# Side-chain replacements in an antibody against an ascorbate-specific IIB component

The target was the ascorbate-specific IIB component of a phosphotransferase system (PTS) from Entomoplasmatales, possibly a single domain of the full protein. The site consisted of a glycine-rich loop, the largely hydrophobic face of the helix that follows it, and neighboring patches bearing polar and charged side chains.

Target sequence: MKFVAVCGQGLGSSLIIEMSIRDILISMGRDDIEVEHTNLNSFNNGDPSIDAVICGIDLADSIDFENKIVLNNLLDKEEIEEKLSEFFKENAM

Starting antibody Fv: VH: EVQLVESGGGLVQPGGSLRLSCAASGYNIKFEWTHWVRQAPGKGLEWVARVFPKTGTTSYNQKFKGRFTLSVDNSKNTAYLQMNSLRAEDTAVYYCARGDIDWWGQGTLVTVSS VL: DIQMTQSPSSLSASVGDRVTITCRSSQSITYSNGLALLHWYQQKPGKAPKLLIYTTSYLQSGVPSRFSGSGSGTDFTLTISSLQPEDFATYFCSQLYSDPPTFGQGTKVEIK

The two are predicted to dock like this:
């Protein structure tokens, strides 16, 4: 299972966001979920290996993907955990 | 191929104005930050401002507040830096840069001199 | 503003030498996950800066493996393990943790 963080930041900020999400997933017992990062310019919405996209509200309406986890602050650990928990509950995971 | 090309630099008198352009190719600037960074001759680097073209969100170095304004034309894949009330200390090469200042253009020289 | 101070301001070294440049921030630039938005750039005369290392220790694509970065908190290091003639340049660190982004004053590396 693979989640992809899509943001418009850059190499360093995107990596920090990815690692924060990965750390939270591990703390939730979901180290089985791979996390990657990309920008919207490189995002392949047709990639069948992607199960969900994590993005900010600033890009959400520009990302053509069904399973989106939308955050106000991609570096807010409490918000990330809350939104991930909601996603898992809604999708029986 | 990703490229950023700055233009619009030149010689201007103190108090004058210039508009610099940052034309991007190989990616859509709408979805990424564009920064301006300057370097006075023989000096270090100084961050000027950034814009996120999709939302129009900007952030400015307070040193330049009120004198420099960012804008974008997404249809031309181009960002602009409007510089007003120019001073001799604004003489520098001006670079635009992508993302977290990951990718740089080659710069355009602004000379403010009588 | 977060001030970035590099040391030394300049150095001379021979081809094959190990070169170490330090960068110190006026306050911590490290996130709680241990990562810092600390970048290293190389600039040759008359050229734009080129990214070498992002987020303290991650090597940019196409950059030779003789370049490495390390550090945390306020203290960061760029290392060139075996100096080559093409490494004659000025090196800058930067932080993007807090606005405004700021750069170190630069370290000029000269070949003896």
């Amino acid at each position: 299972m693979k989640f992809v963080a899509v943001c418009g930041q850059g190499l360093g900020s995107s990596l920090i966001i990815e690692m924060s999400i990965r750390d939270i997933l591990i703390s939730m017992g979901r180290d089985d979920i791979e996390v990657e990062h990309t920008n919207l310019n490189s995002f392949n919405n047709g990639d069948p290996s992607i199960d969900a996209v994590i993005c900010g509200i600033d890009l959400a309406d520009s990302i053509d993907f069904e399973n989106k986890i939308v955050l106000n602050n991609l570096l807010d650990k409490e918000e990330i955990e809350e939104k991930l928990s909601e996603f898992f509950k809604e999708n029986a995971m | 191929e990703v490229q950023l090309v700055e233009s619009g630099g030149g010689l201007v008198q103190p108090g004058g104005s210039l508009r610099l352009s940052c034309a991007a190719s190989g990616y859509n600037i709408k979805f990424e930050w564009t920064h301006w960074v300057r370097q006075a001759p023989g000096k270090g680097l100084e961050w000027v401002a950034r814009v996120f073209p999709k939302t129009g969100t900007t952030s400015y170095n307070q040193k330049f507040k009120g004198r420099f304004t960012l804008s974008v034309d997404n249809s031309k894949n181009t960002a602009y830096l409007q510089m007003n009330s120019l001073r001799a200390e604004d003489t520098a090469v001006y670079y635009c840069a992508r993302g977290d200042i990951d990718w740089w253009g080659q710069g355009t020289l602004v000379t403010v001199s009588s | 503003d977060i001030q970035m101070t590099q040391s030394p301001s300049s150095l001379s070294a021979s081809v094959g030498d190990r070169v170490t440049i330090t960068c110190r921030s006026s306050q911590s630039i490290t996130y709680s996950n241990g990562l810092a938005l600390l970048h290293w750039y190389q600039q040759k005369p008359g050229k734009a800066p080129k990214l070498l290392i992002y987020t303290t220790s991650y090597l940019q694509s196409g950059v030779p493996s003789r370049f490495s970065g390390s550090g945390s908190g306020t203290d960061f290091t760029l290392t060139i393990s075996s100096l080559q003639p093409e490494d004659f340049a000025t090196y800058f660190c930067s932080q993007l943790y807090s606005d405004p982004p700021t750069f170190g004053q630069g370290t000029k590396v000269e070949i003896k």

All structures and outcomes described here were predicted by a model, and none was measured. Numbering runs sequentially along each chain rather than following an antibody scheme. Antibody residues carry the prefix VH or VL, and residues without a prefix belong to the target.

In the starting model, VH met the loop around Q9 and the patches around N41 and D58, while VL lay along the helix from L11 to S20 and reached L75 and K77. Each round was built on and compared with the reference, the best design up to that point.

## Round 1: VH D100R

The replacement VH D100R, in CDR-H3, was predicted to diminish binding sharply. The aspartate had formed a backbone hydrogen bond with Q9, rested against G10, and hydrogen-bonded to both the backbone and side chain of S13. With arginine, the model could not place the antibody reliably. A small carboxylate is well suited to the exposed backbone amides at the start of a helix, and a long, positive side chain probably could not take its place. The starting design remained the reference.

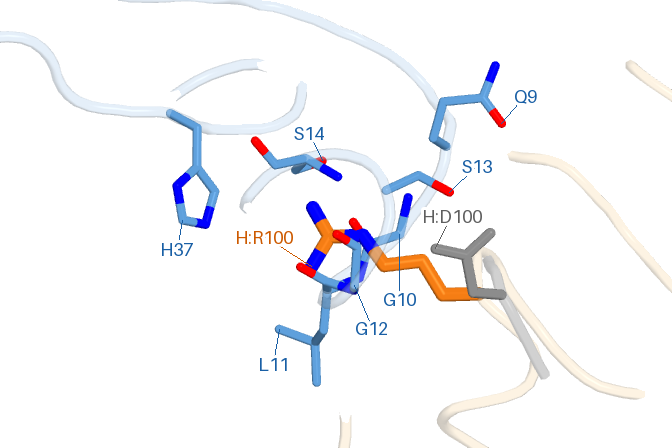
VH D100R overlaid on the earlier pose near Q9, G10 and S13, with the old side chain in gray, the new one in orange and target residues in blue. Dashes in these pictures mark polar contacts in a single prediction; the discussion ignores those that don't recur across predictions.

## Round 2: VH Y27P and VL Y58D

Combining VH Y27P with VL Y58D gave a much poorer predicted binder, and both were dropped. VH Y27 in CDR-H1 had only grazed N41, whereas VL Y58 in CDR-L2 had leaned on L15. No dependable complex emerged for the variant. Proline may have distorted its loop, or aspartate may have been a poor neighbor for leucine, but the two effects could not be separated.

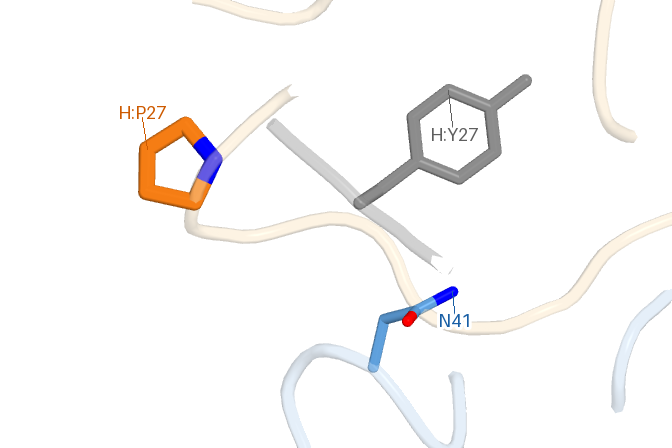
VH Y27P overlaid on the earlier pose beside N41.

## Round 3: VL Y54T

With VL Y54T, computed binding went down. This framework tyrosine had packed against L11, and threonine made no lasting contact with the target. VH D102 also lost its packing on L11 and VL S32 its hydrogen bond to K77, although VL L37 picked up S13. Threonine was probably too short to cover the leucine, and the tyrosine stayed.

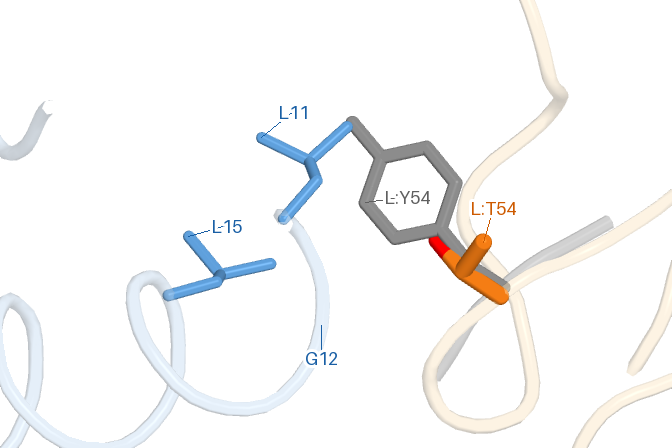
VL Y54T near L11, G12 and L15.

## Round 4: VH Y27L and VL Y31V

The pair VH Y27L and VL Y31V was computed to be unfavorable and was not kept. VH L27 brushed N41 much as the tyrosine had, but the hydrogen bond from VH E32 to N41 disappeared. In CDR-L1, VL Y31 had spanned I16 and L75, while valine reached only I16. That shorter reach was a plausible cause, though either replacement could have contributed.

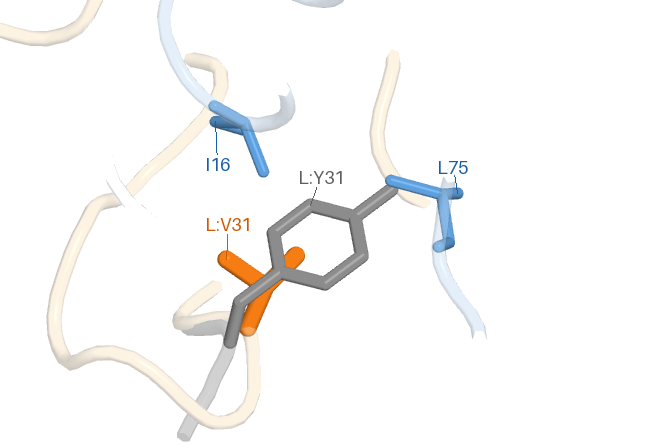
VL Y31V with I16 and L75.

## Round 5: VL S32G

VL S32G left predicted binding essentially unchanged. The CDR-L1 serine had hydrogen-bonded to K77, which glycine hardly touched, and VH F31 also slipped off L59. The bond to lysine therefore seemed to be worth little, as is common where water competes for the same partners. The reference kept its serine.

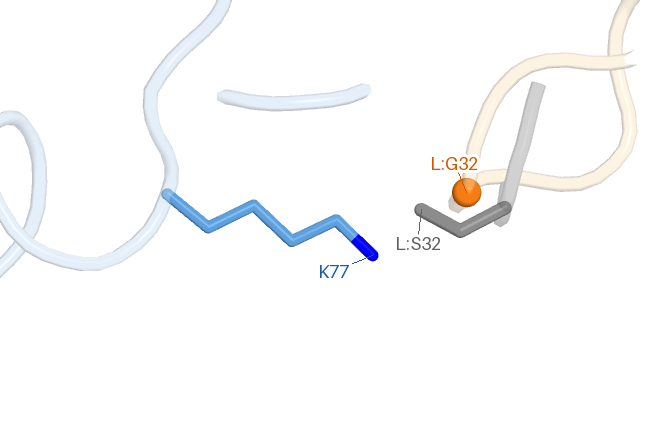
VL S32G next to K77.

## Round 6: VH F31Y, VH K54G and VL Y31R

Computed binding fell steeply when VH F31Y, VH K54G and VL Y31R were made together. VH F31 in CDR-H1 had packed against L40, L59 and S62. VH K54 in CDR-H2 had lain along D58 and L59, with a hydrogen bond to the D58 backbone and a salt bridge to D61. The variant had no trustworthy pose and was discarded. Removing the salt bridge and placing arginine by hydrophobic I16 and L75 were both possible liabilities, but neither was tested alone.

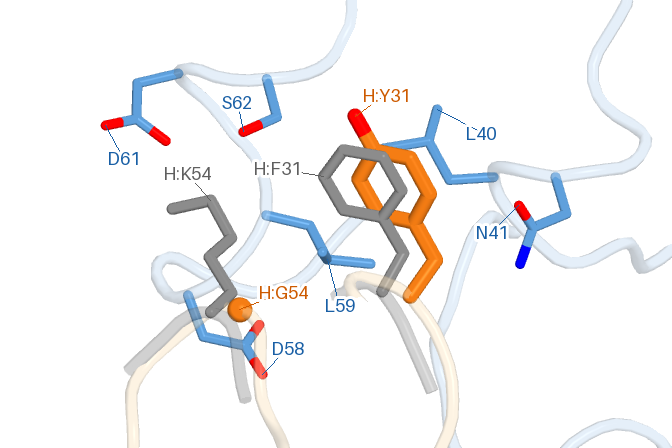
VH F31Y and VH K54G overlaid on the earlier pose near L40, D58, L59, D61 and S62.

## Round 7: VH F52G

VH F52G, in CDR-H2, made a poorer predicted binder. The phenyl ring had sat against G8, D58 and L59, and glycine held none of these contacts. VH K54 also let go of D58 and VH F31 of L59, while new contacts from these residues to S62 and N41, respectively, did not compensate. The ring appeared both to fill space and to steady its neighbors, and it was retained.

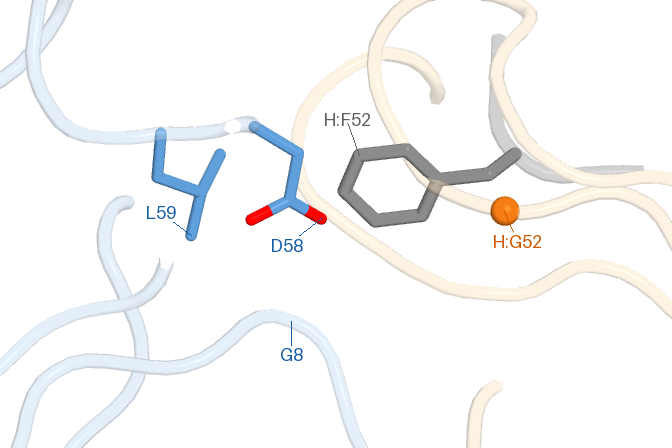
VH F52G with G8, D58 and L59.

## Round 8: VH F52I and VL L37D

Together, VH F52I and VL L37D were computed to be strongly unfavorable, leaving the reference as it was. Isoleucine took away the flat ring beside G8, D58 and L59. Aspartate put a charge where the CDR-L1 leucine had covered G12 and I16, a spot where shedding water would probably be costly. The model found no convincing docking arrangement, so the share of each replacement remained unknown.

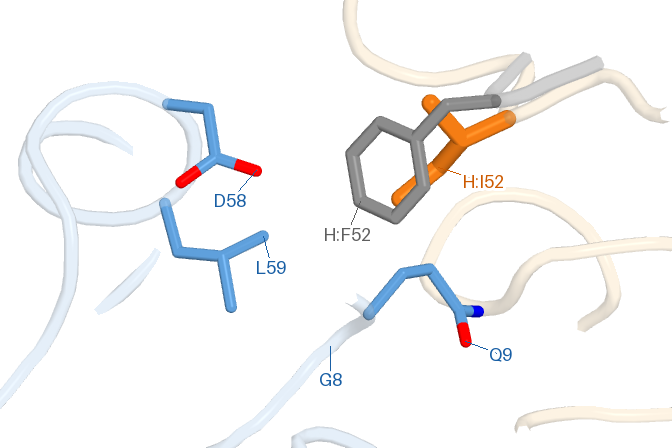
VH F52I near G8, Q9, D58 and L59.

## Round 9: VL S32W

VL S32W was predicted to boost binding. Where serine had offered only its hydrogen bond to K77, tryptophan packed against S20, I24 and K77 and hydrogen-bonded to the L75 backbone. An indole combines a broad nonpolar face with a hydrogen-bond donor, which likely suited this mixed surface. Since glycine had made little difference here, the gain apparently came from occupying space that small residues left empty. This variant became the reference.

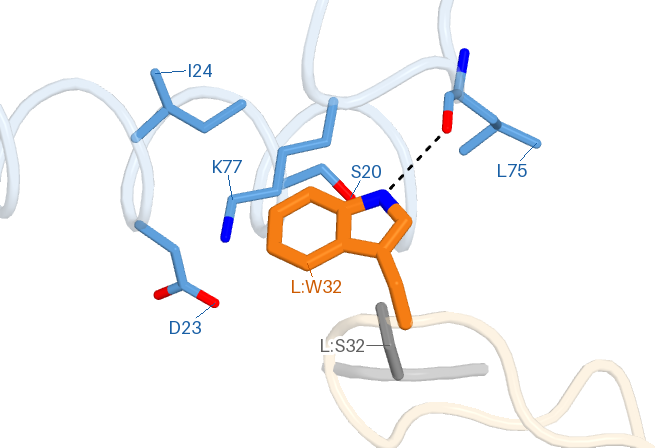
VL S32W among S20, D23, I24, L75 and K77.

## Round 10: VH N28Y

Computed binding held about level with VH N28Y. This CDR-H1 position hydrogen-bonded to N41 through its own backbone both before and after the replacement, which probably explained its indifference to the side chain. The ring added no contact and was not adopted.

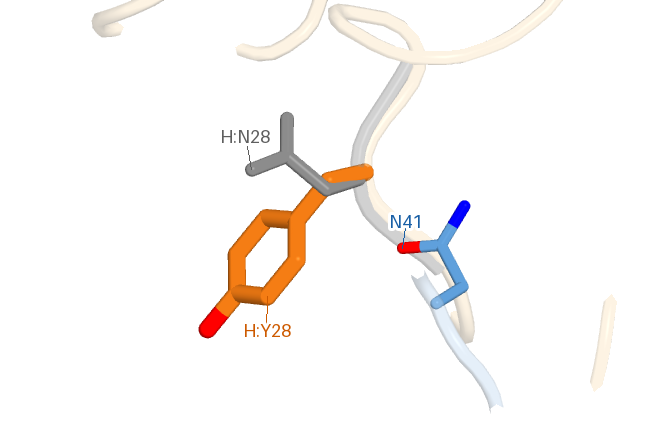
VH N28Y beside N41.

## Round 11: VH D102W, VL Y31V and VL Y58L

The combination of VH D102W, VL Y31V and VL Y58L was a far poorer predicted binder and was set aside. VH D102 in CDR-H3 had packed on L11 and hydrogen-bonded to its backbone, while the VL tyrosines had covered I16, L75 and L15. The variant's position on the target was too uncertain to interpret. Tryptophan could not have accepted a hydrogen bond as the carboxylate did, but the loss of the tyrosine rings may also have mattered.

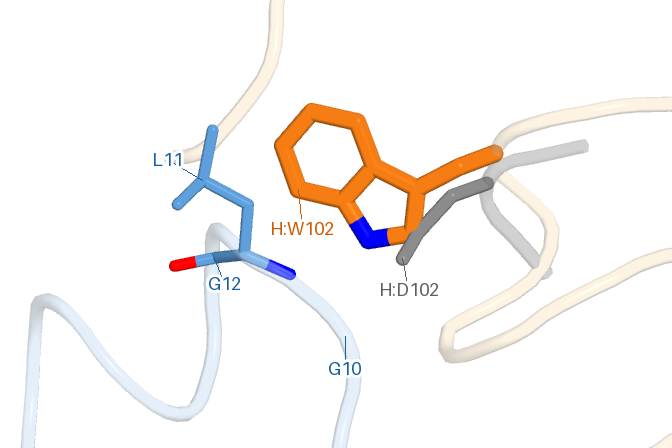
VH D102W near G10, L11 and G12.

## Round 12: VL Y54I

VL Y54I was computed to be roughly neutral. Isoleucine preserved the packing on L11 and also reached G12, while VL T55 gained a hydrogen bond to the G12 backbone and VL Y58 met M19. Set beside the threonine result, this suggested that the position needed enough nonpolar bulk to cover L11, aromatic or otherwise. The added contacts brought no clear benefit, so the reference kept tyrosine.

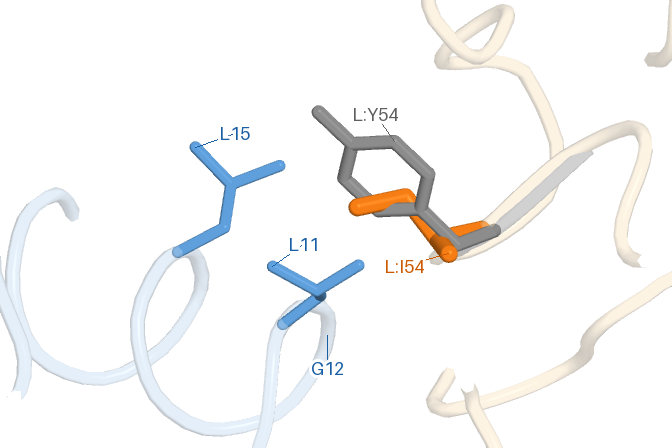
VL Y54I with L11, G12 and L15.

## Round 13: VH F31W and VH D102E

Computed binding went up with VH F31W and VH D102E, and both were carried into the new reference. VH F31 had been touching L40 and L59, whereas tryptophan touched L40 and S62. VH E102 preserved the aspartate's contacts with L11 and added a hydrogen bond to the G12 backbone, plausibly because its longer arm brought the carboxylate within reach. Elsewhere, VH Y27 settled against N41 and VL Y54 against L15. The gain could be credited only to the pair.

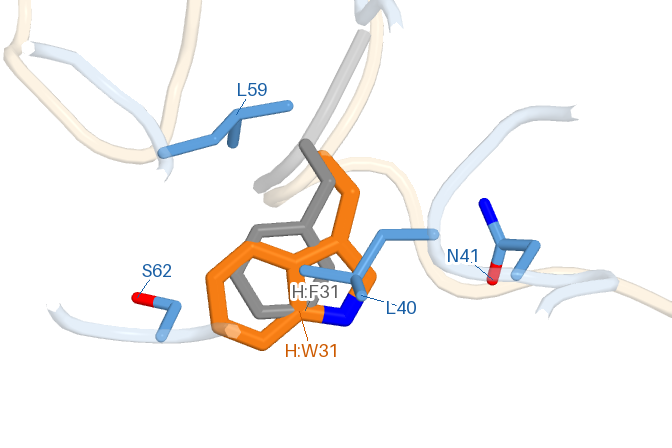
VH F31W near L40, N41, L59 and S62.

## Round 14: VL W32E, VL L37W and VL Q60E

VL W32E, VL L37W and VL Q60E jointly were predicted to diminish binding greatly. VL E32 formed a salt bridge with K77 but gave up the indole's packing and its bond to L75. VL W37 added S13 to the leucine's contacts with G12 and I16, and VL E60 in CDR-L2 stayed on the fringe of L11. VL L35 gained L15, but VH D100 lost its backbone bond to Q9, perhaps through crowding near S13. The new salt bridge did not rescue the combination, which was dropped.

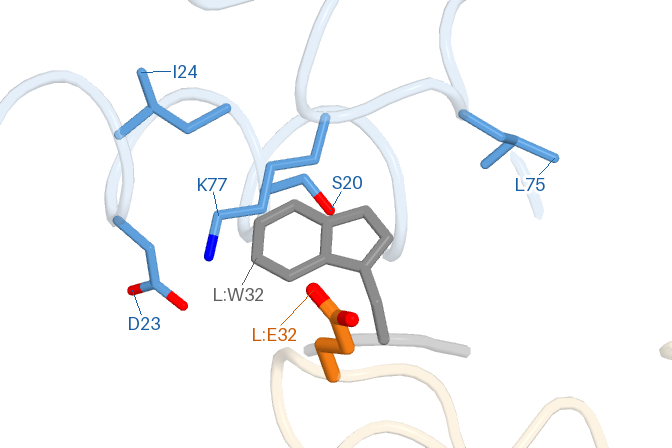
VL W32E among S20, I24, L75 and K77.

## Round 15: VL L35Q, VL Q60H and VL P101G

Introducing VL L35Q, VL Q60H and VL P101G produced a better predicted binder, which took over as the reference. VL Q35 in CDR-L1 packed on I16 and M19 just as leucine had. VL H60 still only skimmed L11, and VL position 101 in CDR-L3 made no persistent contact as either residue. Nearby, VL W32 gained a hydrogen bond to S20 as VL N33 lost one, and VL Y58 reached M19. These shifts did not clearly explain the gain or tie it to one replacement.

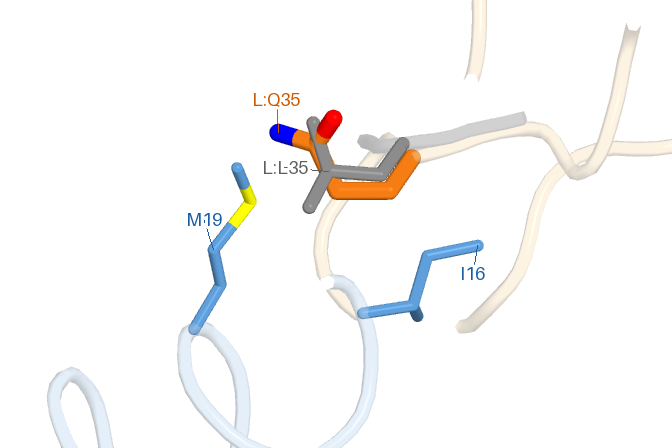
VL L35Q against I16 and M19.

## Round 16: VH Y27F, VH R50G and VL T55M

The set of VH Y27F, VH R50G and VL T55M was computed to be highly unfavorable and was not adopted. VH F27 drew back from N41, and VH G50 in CDR-H2 lacked even the arginine's faint contact with Q9. In CDR-L2, VL M55 extended the packing on L15 and I16 to G12 and M19 but lost threonine's hydrogen bond to the G12 backbone. VH F52 and VH K54 both stopped packing on D58, and the S20 bond reverted from VL W32 to VL N33. Disturbances on both chains seemed to outweigh the wider packing.

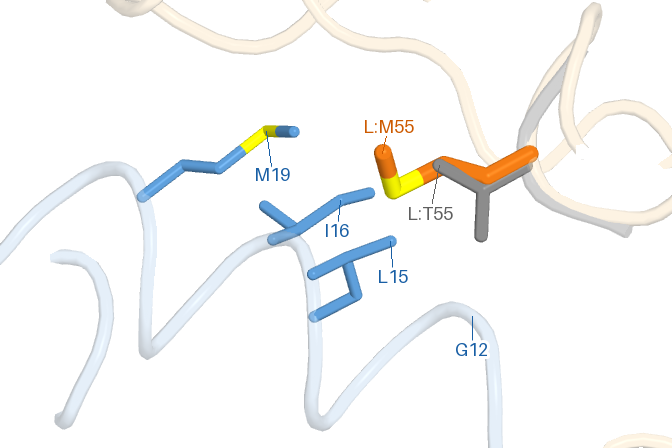
VL T55M along G12, L15, I16 and M19.

## Round 17: VH W31Y, VH D100T and VL Y31M

With VH W31Y, VH D100T and VL Y31M, computed binding dropped a long way, and the reference stood. The original residues had engaged L40 and S62, the turn from Q9 to S13, and I16 and L75, respectively. No reliable pose was obtained for the variant. Losing the aspartate was a natural suspect after round 1, although the other replacements could not be cleared.

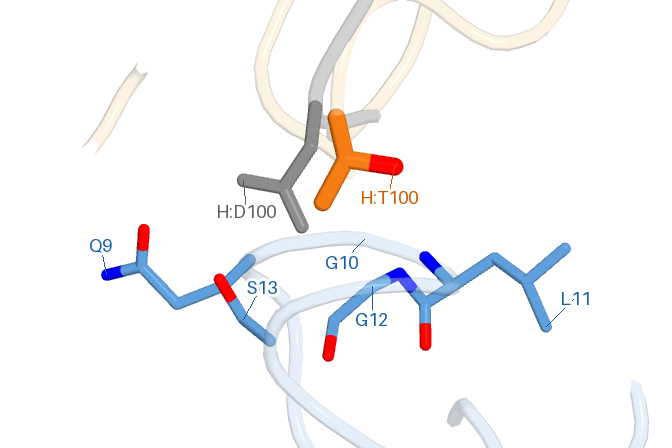
VH D100T overlaid on the earlier pose near Q9, G10 and S13.

## Round 18: VL L37I and VL Y58W

VL L37I with VL Y58W was predicted to diminish binding, and neither was kept. Isoleucine touched S13 instead of G12 and I16, while tryptophan merely matched the tyrosine's contacts with L15 and M19. VL T55 lost its bond to the G12 backbone, and the S20 bond again passed from VL W32 to VL N33. Branching closer to the backbone may have spoiled the fit at VL position 37, though the larger ring could also have shifted the helix contacts.

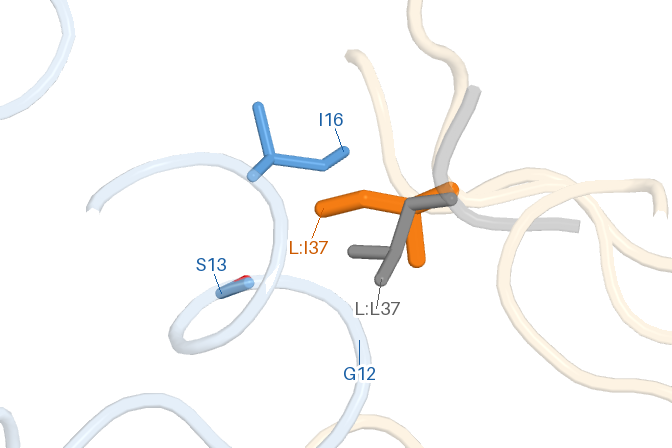
VL L37I near G12, S13 and I16.

## The final design

The best design overall was the reference from round 15, which carried VH F31W and VH D102E along with VL S32W, VL L35Q, VL Q60H and VL P101G. It was a far better predicted binder than the starting antibody, and its interface was modelled with confidence.

Final sequences: VH: EVQLVESGGGLVQPGGSLRLSCAASGYNIKWEWTHWVRQAPGKGLEWVARVFPKTGTTSYNQKFKGRFTLSVDNSKNTAYLQMNSLRAEDTAVYYCARGDIEWWGQGTLVTVSS VL: DIQMTQSPSSLSASVGDRVTITCRSSQSITYWNGQALLHWYQQKPGKAPKLLIYTTSYLHSGVPSRFSGSGSGTDFTLTISSLQPEDFATYFCSQLYSDPGTFGQGTKVEIK

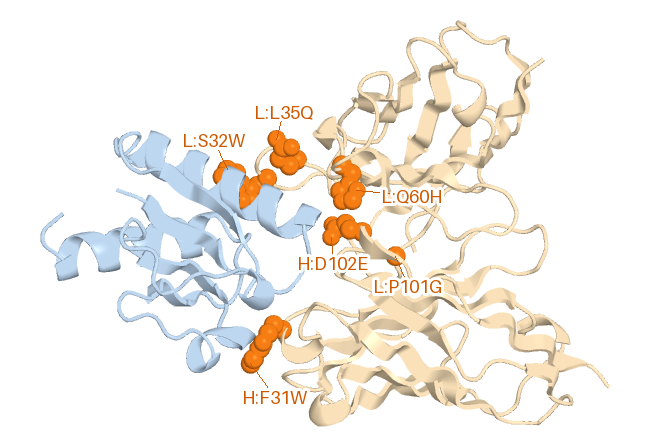
The whole final complex, with the target in pale blue, the antibody in pale orange and the side chains that differ from the start as orange spheres.

## What the predictions favor at this site

At the turn from Q9 to S13, the predictions favored acidic side chains able to accept backbone hydrogen bonds: aspartate at VH 100 and, as part of a pair of replacements, glutamate at VH 102. Next to them, VH F52 supplied a ring against G8, D58 and L59, VH K54 a positive partner for D61, and VH W31 an aromatic cover for L40. VH E32 bonded to N39 and N41, and the VH W33 backbone to G8, though neither position was varied.

Along the helix, the favored pattern was close, mostly nonpolar packing. VL 54 needed a sizable hydrophobic side chain over L11, with tyrosine or isoleucine serving about equally. VL Y31, VL L37 and VL Y58 covered L75, I16 and L15, and every variant that altered them fared worse, albeit always alongside other replacements. The clearest single gain came from tryptophan at VL 32, spanning S20, I24, L75 and K77.

The predictions argued against arginine at VH 100, against stripping the side chain from VH 52, and against a small polar residue at VL 54. More tentatively, they disfavored charges against the hydrophobic helix face and trading broad packing for a lone salt bridge to K77.